# Reading a minibinder's interface with acyl-protein thioesterase 1

The target is acyl-protein thioesterase 1 from Kluyveromyces lactis, a member of an enzyme family that removes fatty acyl groups from proteins.

Target sequence: MPLNAVRVASKAQPAKNVILVFHGLGDSGSGWSFLAEYLQRSPAFAHTRFVFPNAPNMRIDANGGMSMPAWFNIYDWANPDARVDVEGIKSSLKVINSFIQEQIDDGISPENIILGGFSQGAALTLASTVTSPYKLGGFFALSGFCRLKKEDLDSIAENKNKDTPVFHGHGDQDPIIPIQYGSDAKKFFEKYFHLSDYDFKSYRGMAHSTSLEEMQDLVQFLSKALKL

Starting minibinder, 74 residues: RDLTTREIREVIRRSMNRVRFFFDEDGRAVFRARLAERLSERNLRLYKRELAKVFFGRPIPPDRVVLVVRYDDE

This is the structural model for those sequences.
């Protein structure tokens, strides 16, 4: 059975690159497919395929136990010391690996694969910098964070992406994930896992969202990472 | 009085553990929020727009979002 995702074919054949994008809580792959339309305006991305995986439904404790598409559980929004769904994160990291393997099996070189995400999906993307068994072309995190401890990652670390470029954008008016959690994530990965090419950018006036300025910076990052 | 976008985002931050999200039968995003203080109709429209935007990371058409509000003094 094919993995559950929204898939956007490259404009020109054959596909040479893939960008995988993991959505945030309560959303879907179709909610982020606009990114493919935006990037495909440029001929540079003509041979780039896009895949937007769909999260399964799960109960979310911070949402009164109601079910929604999610990669891992959230126990409390407001408490920085709240329980972290470490096992849910680990399970979803395996799902990410399955999507990457699908593209490799379809003939895409791992170094031509970009992994990205928003919010909860960005948290998975950042963890994948440590845990991916593949050397990828690059990672991007939009409003990303890391609630894991070093110990949570040690046993599943592959460390194949120490010098792989990371783009991490965050709004300084984010009312959901304070920007400190974004900058703390950069410090965490640099300190404990020695990532050497991690660009964290703050966007003045941006909330838990994207912006045109961030998207323009992302295009430049992707062009460089994919050598376009 | 009219709240700024920044002030509305502060209301979102303070209320986020008291917001519940689900999809209705028509696929609209429904937010049930319990707020400490009443907001004017204008401020509720901005709260609804900003809440949906920060939840999904992008602007959402107003006709695809439903806001249901209750206040602590009810």
């Amino acid at each position: 059975m094919p993995l559950n995702a929204v898939r956007v074919a490259s404009k020109a054949q054959p596909a040479k690159n893939v960008i995988l994008v993991f959505h945030g809580l309560g959303d879907s792959g179709s909610g982020w497919s606009f990114l493919a339309e935006y990037l495909q305006r440029s001929p540079a991305f003509a041979h780039t395929r896009f895949v937007f995986p769909n999260a399964p439904n799960m109960r979310i404790d911070a949402n009164g136990g109601m079910s929604m598409p999610a990669w891992f559980n959230i126990y409390d929004w407001a408490n920085p010391d709240a329980r972290v769904d470490v096992e849910g994160i680990k399970s979803s990291l395996k799902v990410i690996n399955s999507f990457i393997q699908e593209q490799i099996d379809d003939g895409i070189s791992p170094e031509n694969i970009i992994l990205g995400g928003f919010s909860q999906g960005a948290a998975l993307t950042l963890a994948s910098t440590v845990t991916s068994p593949y050397k990828l072309g690059g990672f991007f995190a939009l409003s990303g964070f890391c609630r894991l401890k070093k110990e949570d990652l040690d046993s599943i670390a592959e460390n194949k992406n120490k010098d792989t470029p990371v783009f991490h954008g965050h709004g300084d008016q984010d009312p959901i994930i304070p920007i400190q959690y974004g900058s703390d994530a950069k410090k965490f990965f640099e300190k404990y896992f020695h990532l050497s090419d991690y660009d964290f950018k703050s966007y003045r006036g941006m909330a838990h969202s994207t912006s045109l300025e961030e998207m323009q910076d992302l295009v430049q990052f992707l062009s460089k990472a994919l050598k376009l | 009085r009219d709240l700024t976008t920044r002030e509305i985002r502060e209301v979102i931050r303070r209320s986020m553990n008291r917001v519940r999200f689900f999809f209705d039968e028509d696929g609209r995003a429904v937010f049930r929020a319990r707020l400490a203080e009443r907001l004017s109709e204008r401020n509720l429209r901005l709260y609804k727009r900003e809440l949906a935007k920060v939840f999904f990371g992008r602007p959402i058409p107003p006709d695809r979002v439903v806001l249901v509000v209750r206040y602590d003094d009810e």

The site consists mostly of target loops, including Leu25 to Asp27, Ala62 to Gly64, Asp76 to Ala78, Gln173 to Ile176 and Gly205 to Thr210, with Met66 and Met68 contributed by a strand. All structures and outcomes here are computed, so each verdict reflects a modelled interface and no laboratory measurement. Each design is made from, and compared with, the best so far, called the reference.

## The two helices

How does R9T, in the binder's first helix, compare with the start?

Prediction: It ranks about the same, and the start remains the reference. Arg9 hydrogen-bonds to target Gln173 and the Gly205 backbone and rests against Pro175 and Ala207. Threonine keeps only the Pro175 contact, suggesting that those bonds add little.

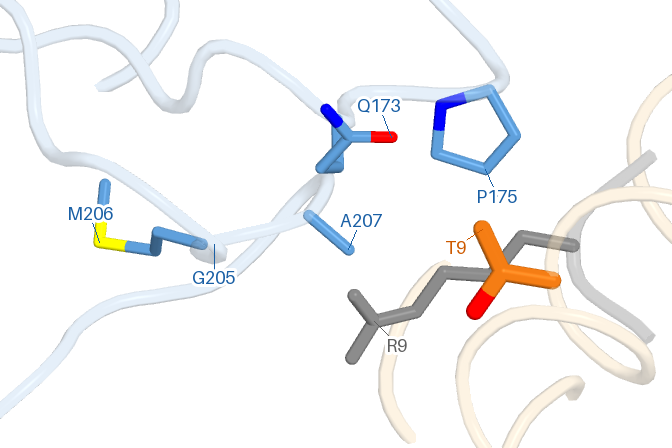
R9T beside target Gln173, Pro175 and Ala207, with the old side chain gray, the new one orange and target residues blue. These views use one predicted model apiece and draw its polar contacts as dashes; the text counts only contacts that most of the models share.

What does V54S do in the second helix?

Prediction: Predicted affinity is higher, and this design becomes the reference. Valine touches target Pro175, Ile176 and His208, whereas serine touches only Ile176; binder Arg6 also reaches target Gln173. A smaller side chain may let the binder settle more comfortably against these loops.

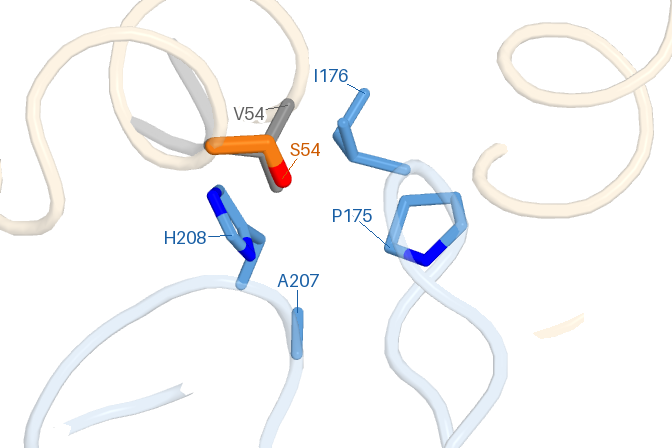
V54S among target Pro175, Ile176 and His208.

What follows from S54Q at that same position?

Prediction: The design ranks far lower, so Ser54 stays. Glutamine meets target Ala207 instead of Ile176, the binder shifts, and its Arg9 loses target Gln173 and Pro175. The longer side chain seems hard to accommodate in this setting.

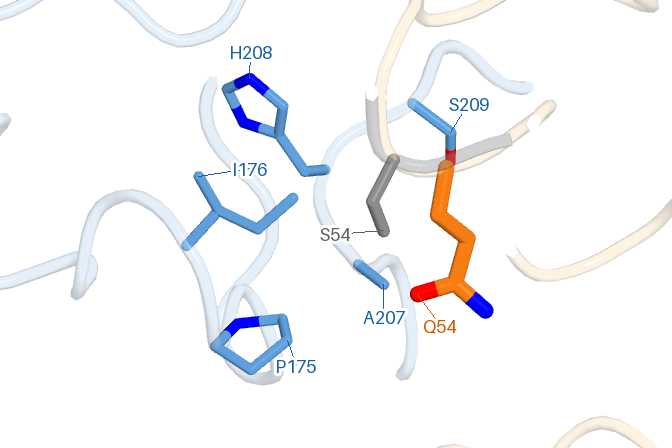
S54Q near target Ile176, Ala207 and His208.

## The first strand and the loop after the second helix

How does F21M, in the binder's first strand, fare?

Prediction: Predicted affinity is essentially unchanged, and the reference holds. Methionine preserves the backbone hydrogen bond to target Asn63 but gives up phenylalanine's contact with target Met68, which binder Phe55 picks up. Another sizeable nonpolar side chain appears acceptable here.

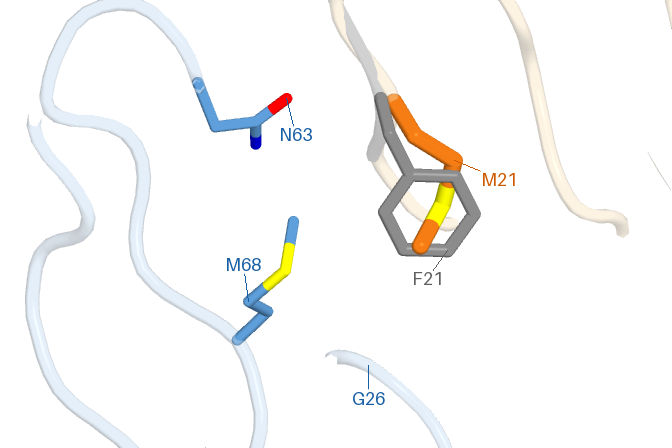
F21M with target Gly26, Asn63 and Met68.

What happens with G57F, in the loop after the second helix?

Prediction: This edit is predicted to diminish binding sharply and is dropped. Gly57 makes a backbone-to-backbone hydrogen bond with target Thr210; with phenylalanine, the binder cannot be placed reliably. Such a close approach may depend on glycine's small size or unusual backbone freedom.

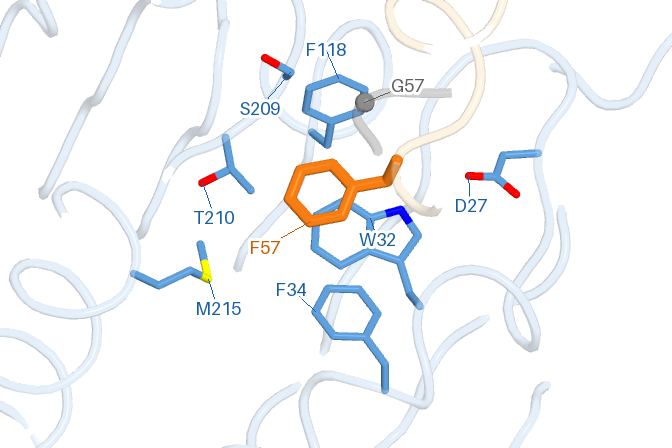
G57F near target Trp32, Phe34, Ser209 and Thr210.

And where does G57H rank?

Prediction: It also ranks far lower, leaving Gly57 in place. The arrangement that bonds to target Thr210 again gives way to an uncertain placement. A polar ring does no better than a nonpolar one, which points to shape as the problem.

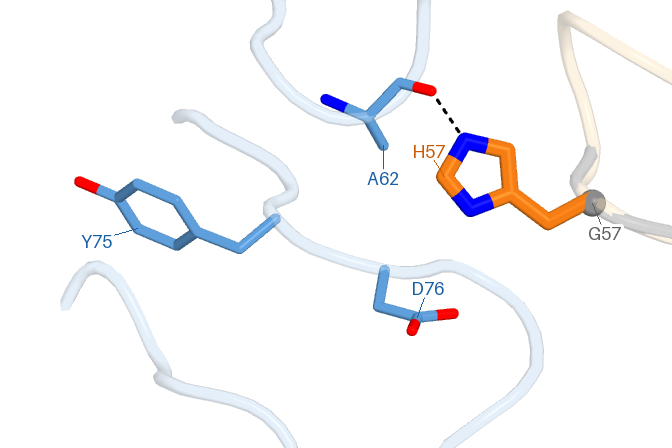
G57H with the reference overlaid, showing target Ala62, Tyr75 and Asp76.

What is the combined effect of R9M, S54Y and G57T?

Prediction: Predicted affinity is far lower, and none is kept. The original residues engage target Gln173, Ile176 and Thr210, among others, but the new complex is too uncertain to interpret. Losing Gly57 is a plausible cause, although the edits cannot be separated.

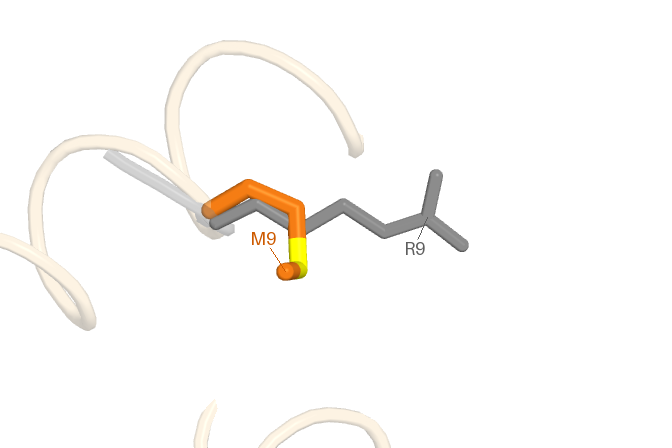
R9M in close-up, with the reference overlaid.

## Helix faces, their neighbouring loop and the first strand

How do R9Y, K53H and F55Y act together across the helices?

Prediction: The design ranks level with the reference, which stays. Tyr9 lies against target Gln173, Pro175 and Ala207 without arginine's hydrogen bonds. His53 loses lysine's contact with target Ser209 and only grazes His208, while Tyr55 trades target Leu25 and Gly26 for Met68. Gains and losses may cancel.

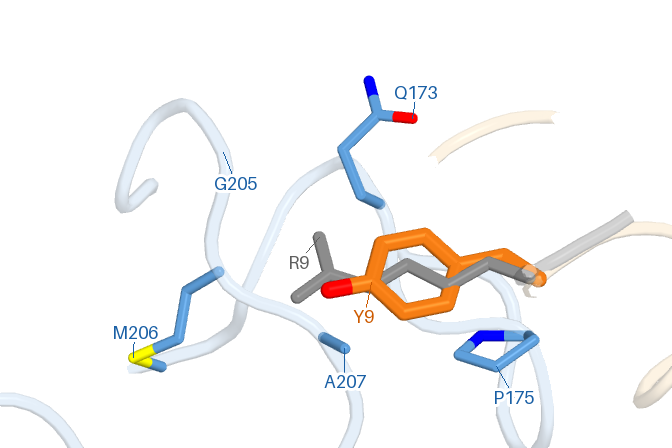
R9Y beside target Gln173, Pro175 and Ala207.

What does the strand edit F21Q do?

Prediction: It is predicted to diminish binding greatly, so Phe21 remains. The backbone bond to target Asn63 survives, but packing on Met68 disappears, and binder Lys53 and Ser54 lose their contacts too. A polar amide probably suits this methionine-lined surface poorly.

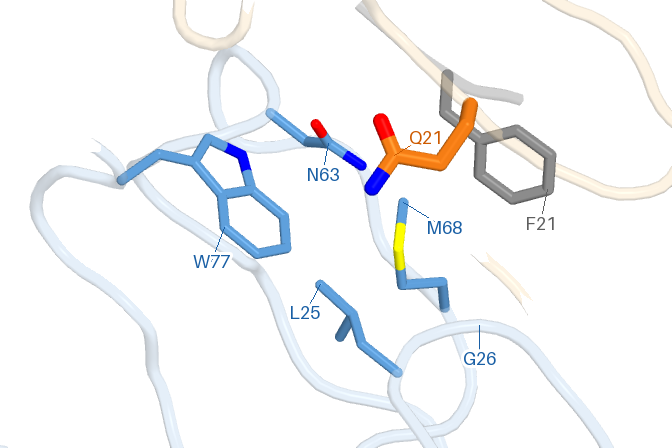
F21Q with target Gly26, Asn63 and Met68.

What if R9Y, F21Q and F23Y are combined?

Prediction: This design ranks far lower and is set aside. With no dependable placement, the former contacts with target Gln173, Asn63 and Met68 cannot be followed. F21Q is the likeliest culprit, given its effect alone.

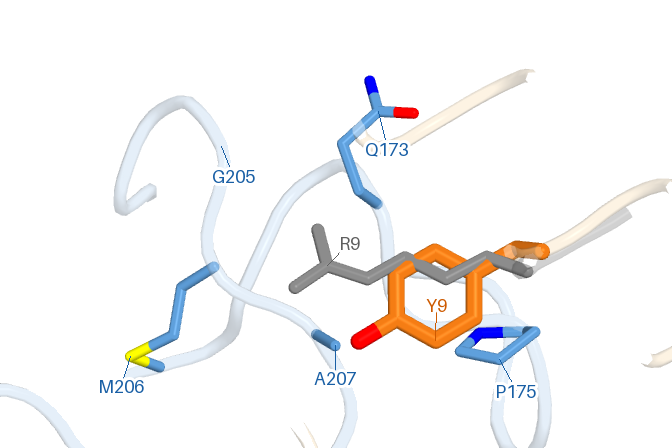
R9Y near target Gln173, Pro175 and Gly205.

How does N17M fare in the loop after the first helix?

Prediction: Predicted affinity hardly moves, and Asn17 is retained. Asparagine hydrogen-bonds to target Asp76 and the Trp77 backbone, while methionine keeps only the packing against Trp77. Those polar contacts appear replaceable.

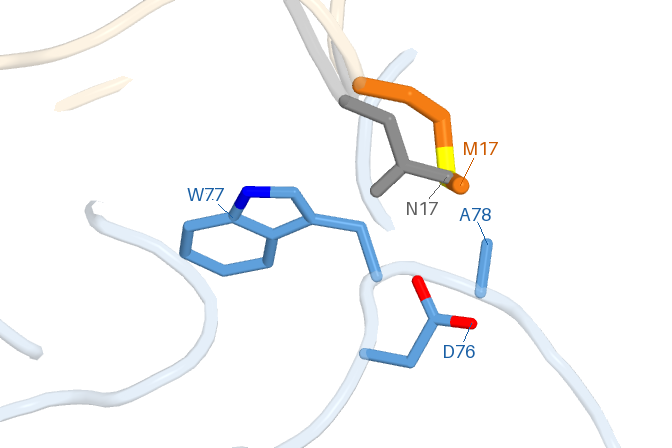
N17M alongside target Asp76, Trp77 and Ala78.

Back on the strand, what comes of F21N?

Prediction: It ranks far lower and is not carried forward. Like phenylalanine, asparagine bonds through its backbone to target Asn63 and touches Met68, so these contacts do not explain the drop. The series as a whole suggests that position 21 needs nonpolar bulk.

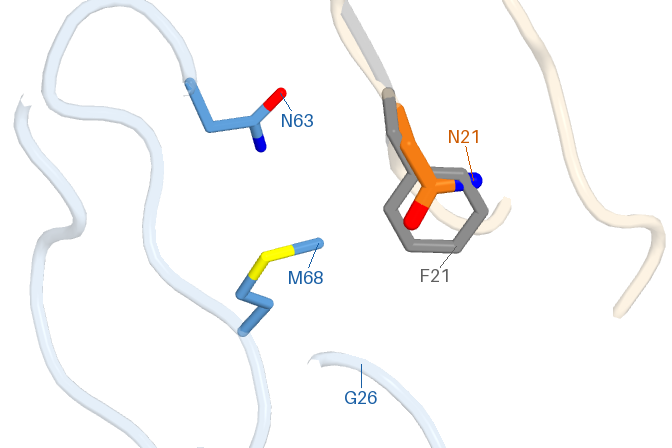
F21N with target Gly26, Asn63 and Met68.

What does F23Y do on its own, further along the strand?

Prediction: The edit is predicted to boost binding and joins Ser54 in the reference. Phenylalanine merely brushes target Gly26, whereas tyrosine hydrogen-bonds to its backbone. The added hydroxyl probably anchors a ring that is already nearby.

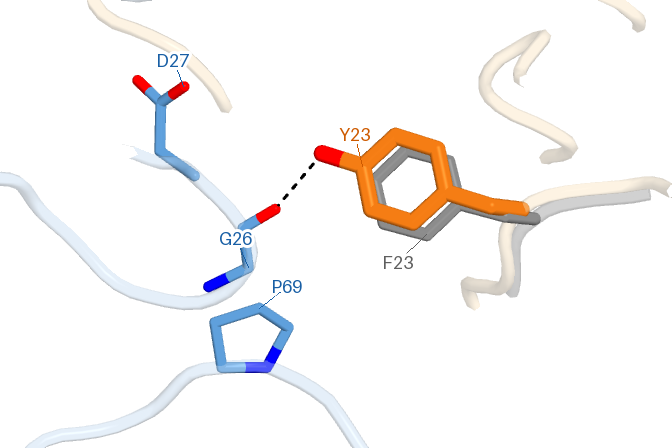
F23Y near target Gly26, Asp27 and Pro69.

## Along the second helix

With Tyr23 in the binder, how does S54M compare?

Prediction: Predicted affinity is lower, so serine stays. Methionine extends beyond target Ile176 to Pro175, Ala207 and His208, while binder Arg9 loses its hydrogen bonds and its contact with target Pro175. Extra packing on one helix seems to unsettle the other.

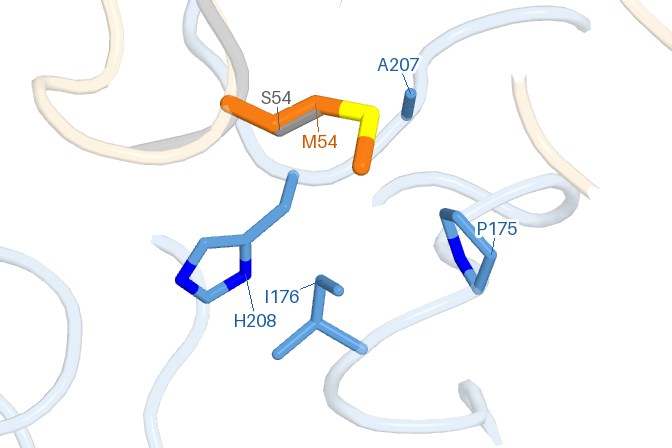
S54M among target Pro175, Ile176, Ala207 and His208.

How does S54Q behave in this reference?

Prediction: It ranks lower and is again discarded. Glutamine exchanges target Ile176 for Pro175, Ala207 and His208. Binder Arg6 replaces Arg9 in bonding to target Gln173, and binder Ile12 leaves target Pro175, consistent with crowding.

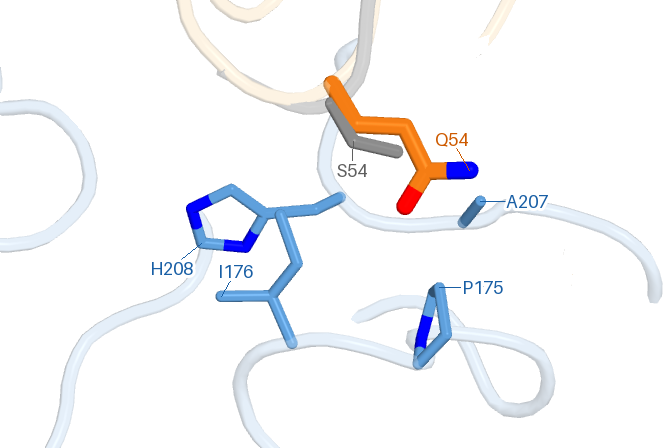
S54Q among target Pro175, Ile176, Ala207 and His208.

What results from R9Y, K53E and S54Q together?

Prediction: The ranking is about even, and the reference is unchanged. Tyr9 packs against target Gln173 instead of bonding to it, Glu53 only skims target His208 and Ser209, and Gln54 again leaves target Ile176 for its neighbours. Binder Arg6 and Arg13 gain hydrogen bonds to target Gln173 and the Pro175 backbone, respectively. The accompanying edits apparently offset glutamine's cost, though neither can be credited alone.

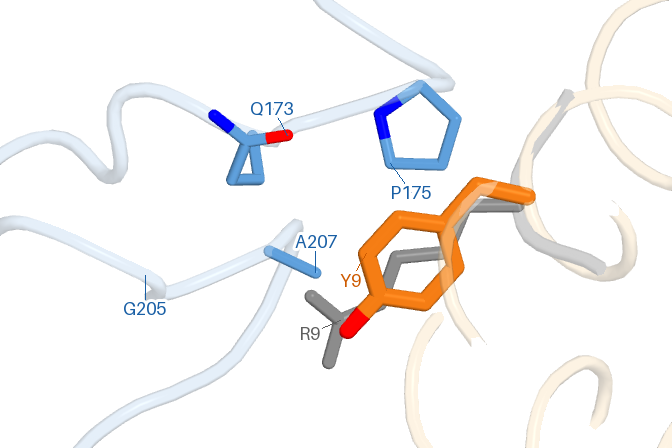
R9Y with target Gln173, Pro175, Gly205 and Ala207.

What happens when A33V, in the second strand, accompanies K53E and F55W?

Prediction: Predicted affinity is slightly higher, and all three edits enter the reference. Position 33 has no lasting target contact before or after. Glu53 adds a hydrogen bond to target Ser209, which lysine only touches. Trp55 gives up phenylalanine's contact with target Gly26 but keeps Leu25, bonds to its backbone and reaches Met68 and Trp77. The broad indole, with its hydrogen-bond donor, plausibly suits this nonpolar patch, but the gain belongs to the set.

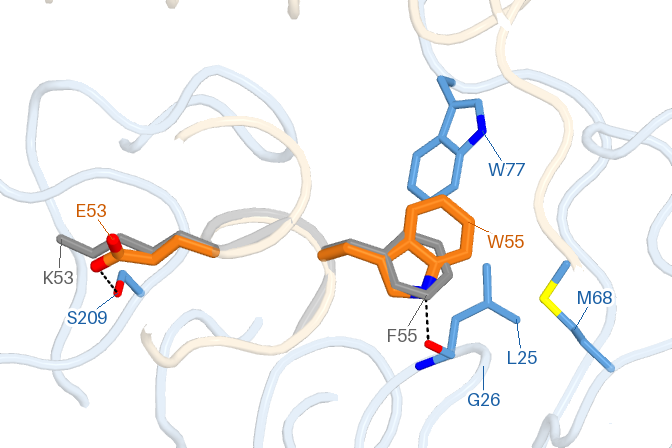
F55W and K53E with target Leu25, Met68, Trp77 and Ser209.

## The whole interface

The best design carries F23Y, A33V, K53E, V54S and F55W. It ranks far higher than the start, and its interface is modelled with confidence.

Final sequence: RDLTTREIREVIRRSMNRVRFFYDEDGRAVFRVRLAERLSERNLRLYKRELAESWFGRPIPPDRVVLVVRYDDE

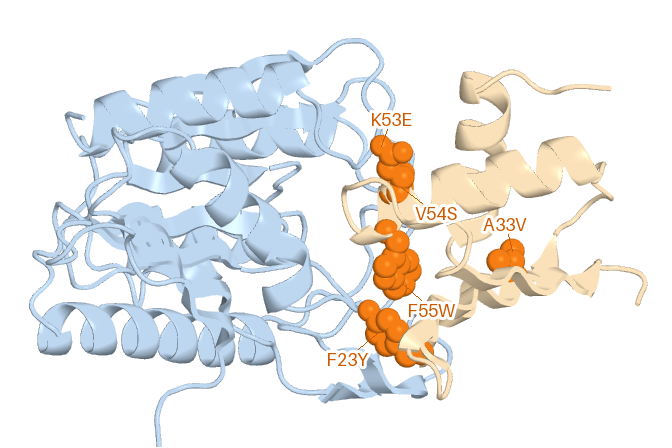
The final complex, with the target pale blue, the binder pale orange and side chains that differ from the start as orange spheres.

The predictions favor a binder with glycine at 57 against target Thr210, a sizeable nonpolar residue at 21 near target Met68, tyrosine at 23 bonding to the target's Gly26 backbone, and a small serine at 54 beside target Ile176. Binder Glu53 and Trp55 have more modest support, as a group with Val33.

Binder positions 9 and 17 tolerate losing their hydrogen bonds in variants that still pack on target Pro175 and Trp77. Binder Met16 rests on target Trp77 and Ile176, and binder Arg58 forms a salt bridge with target Asp27, though no edit tests either.

The predictions argue against replacing Gly57, putting a polar amide at 21, or enlarging position 54 without compensating edits. At that position, more contacts do not by themselves mean higher predicted affinity.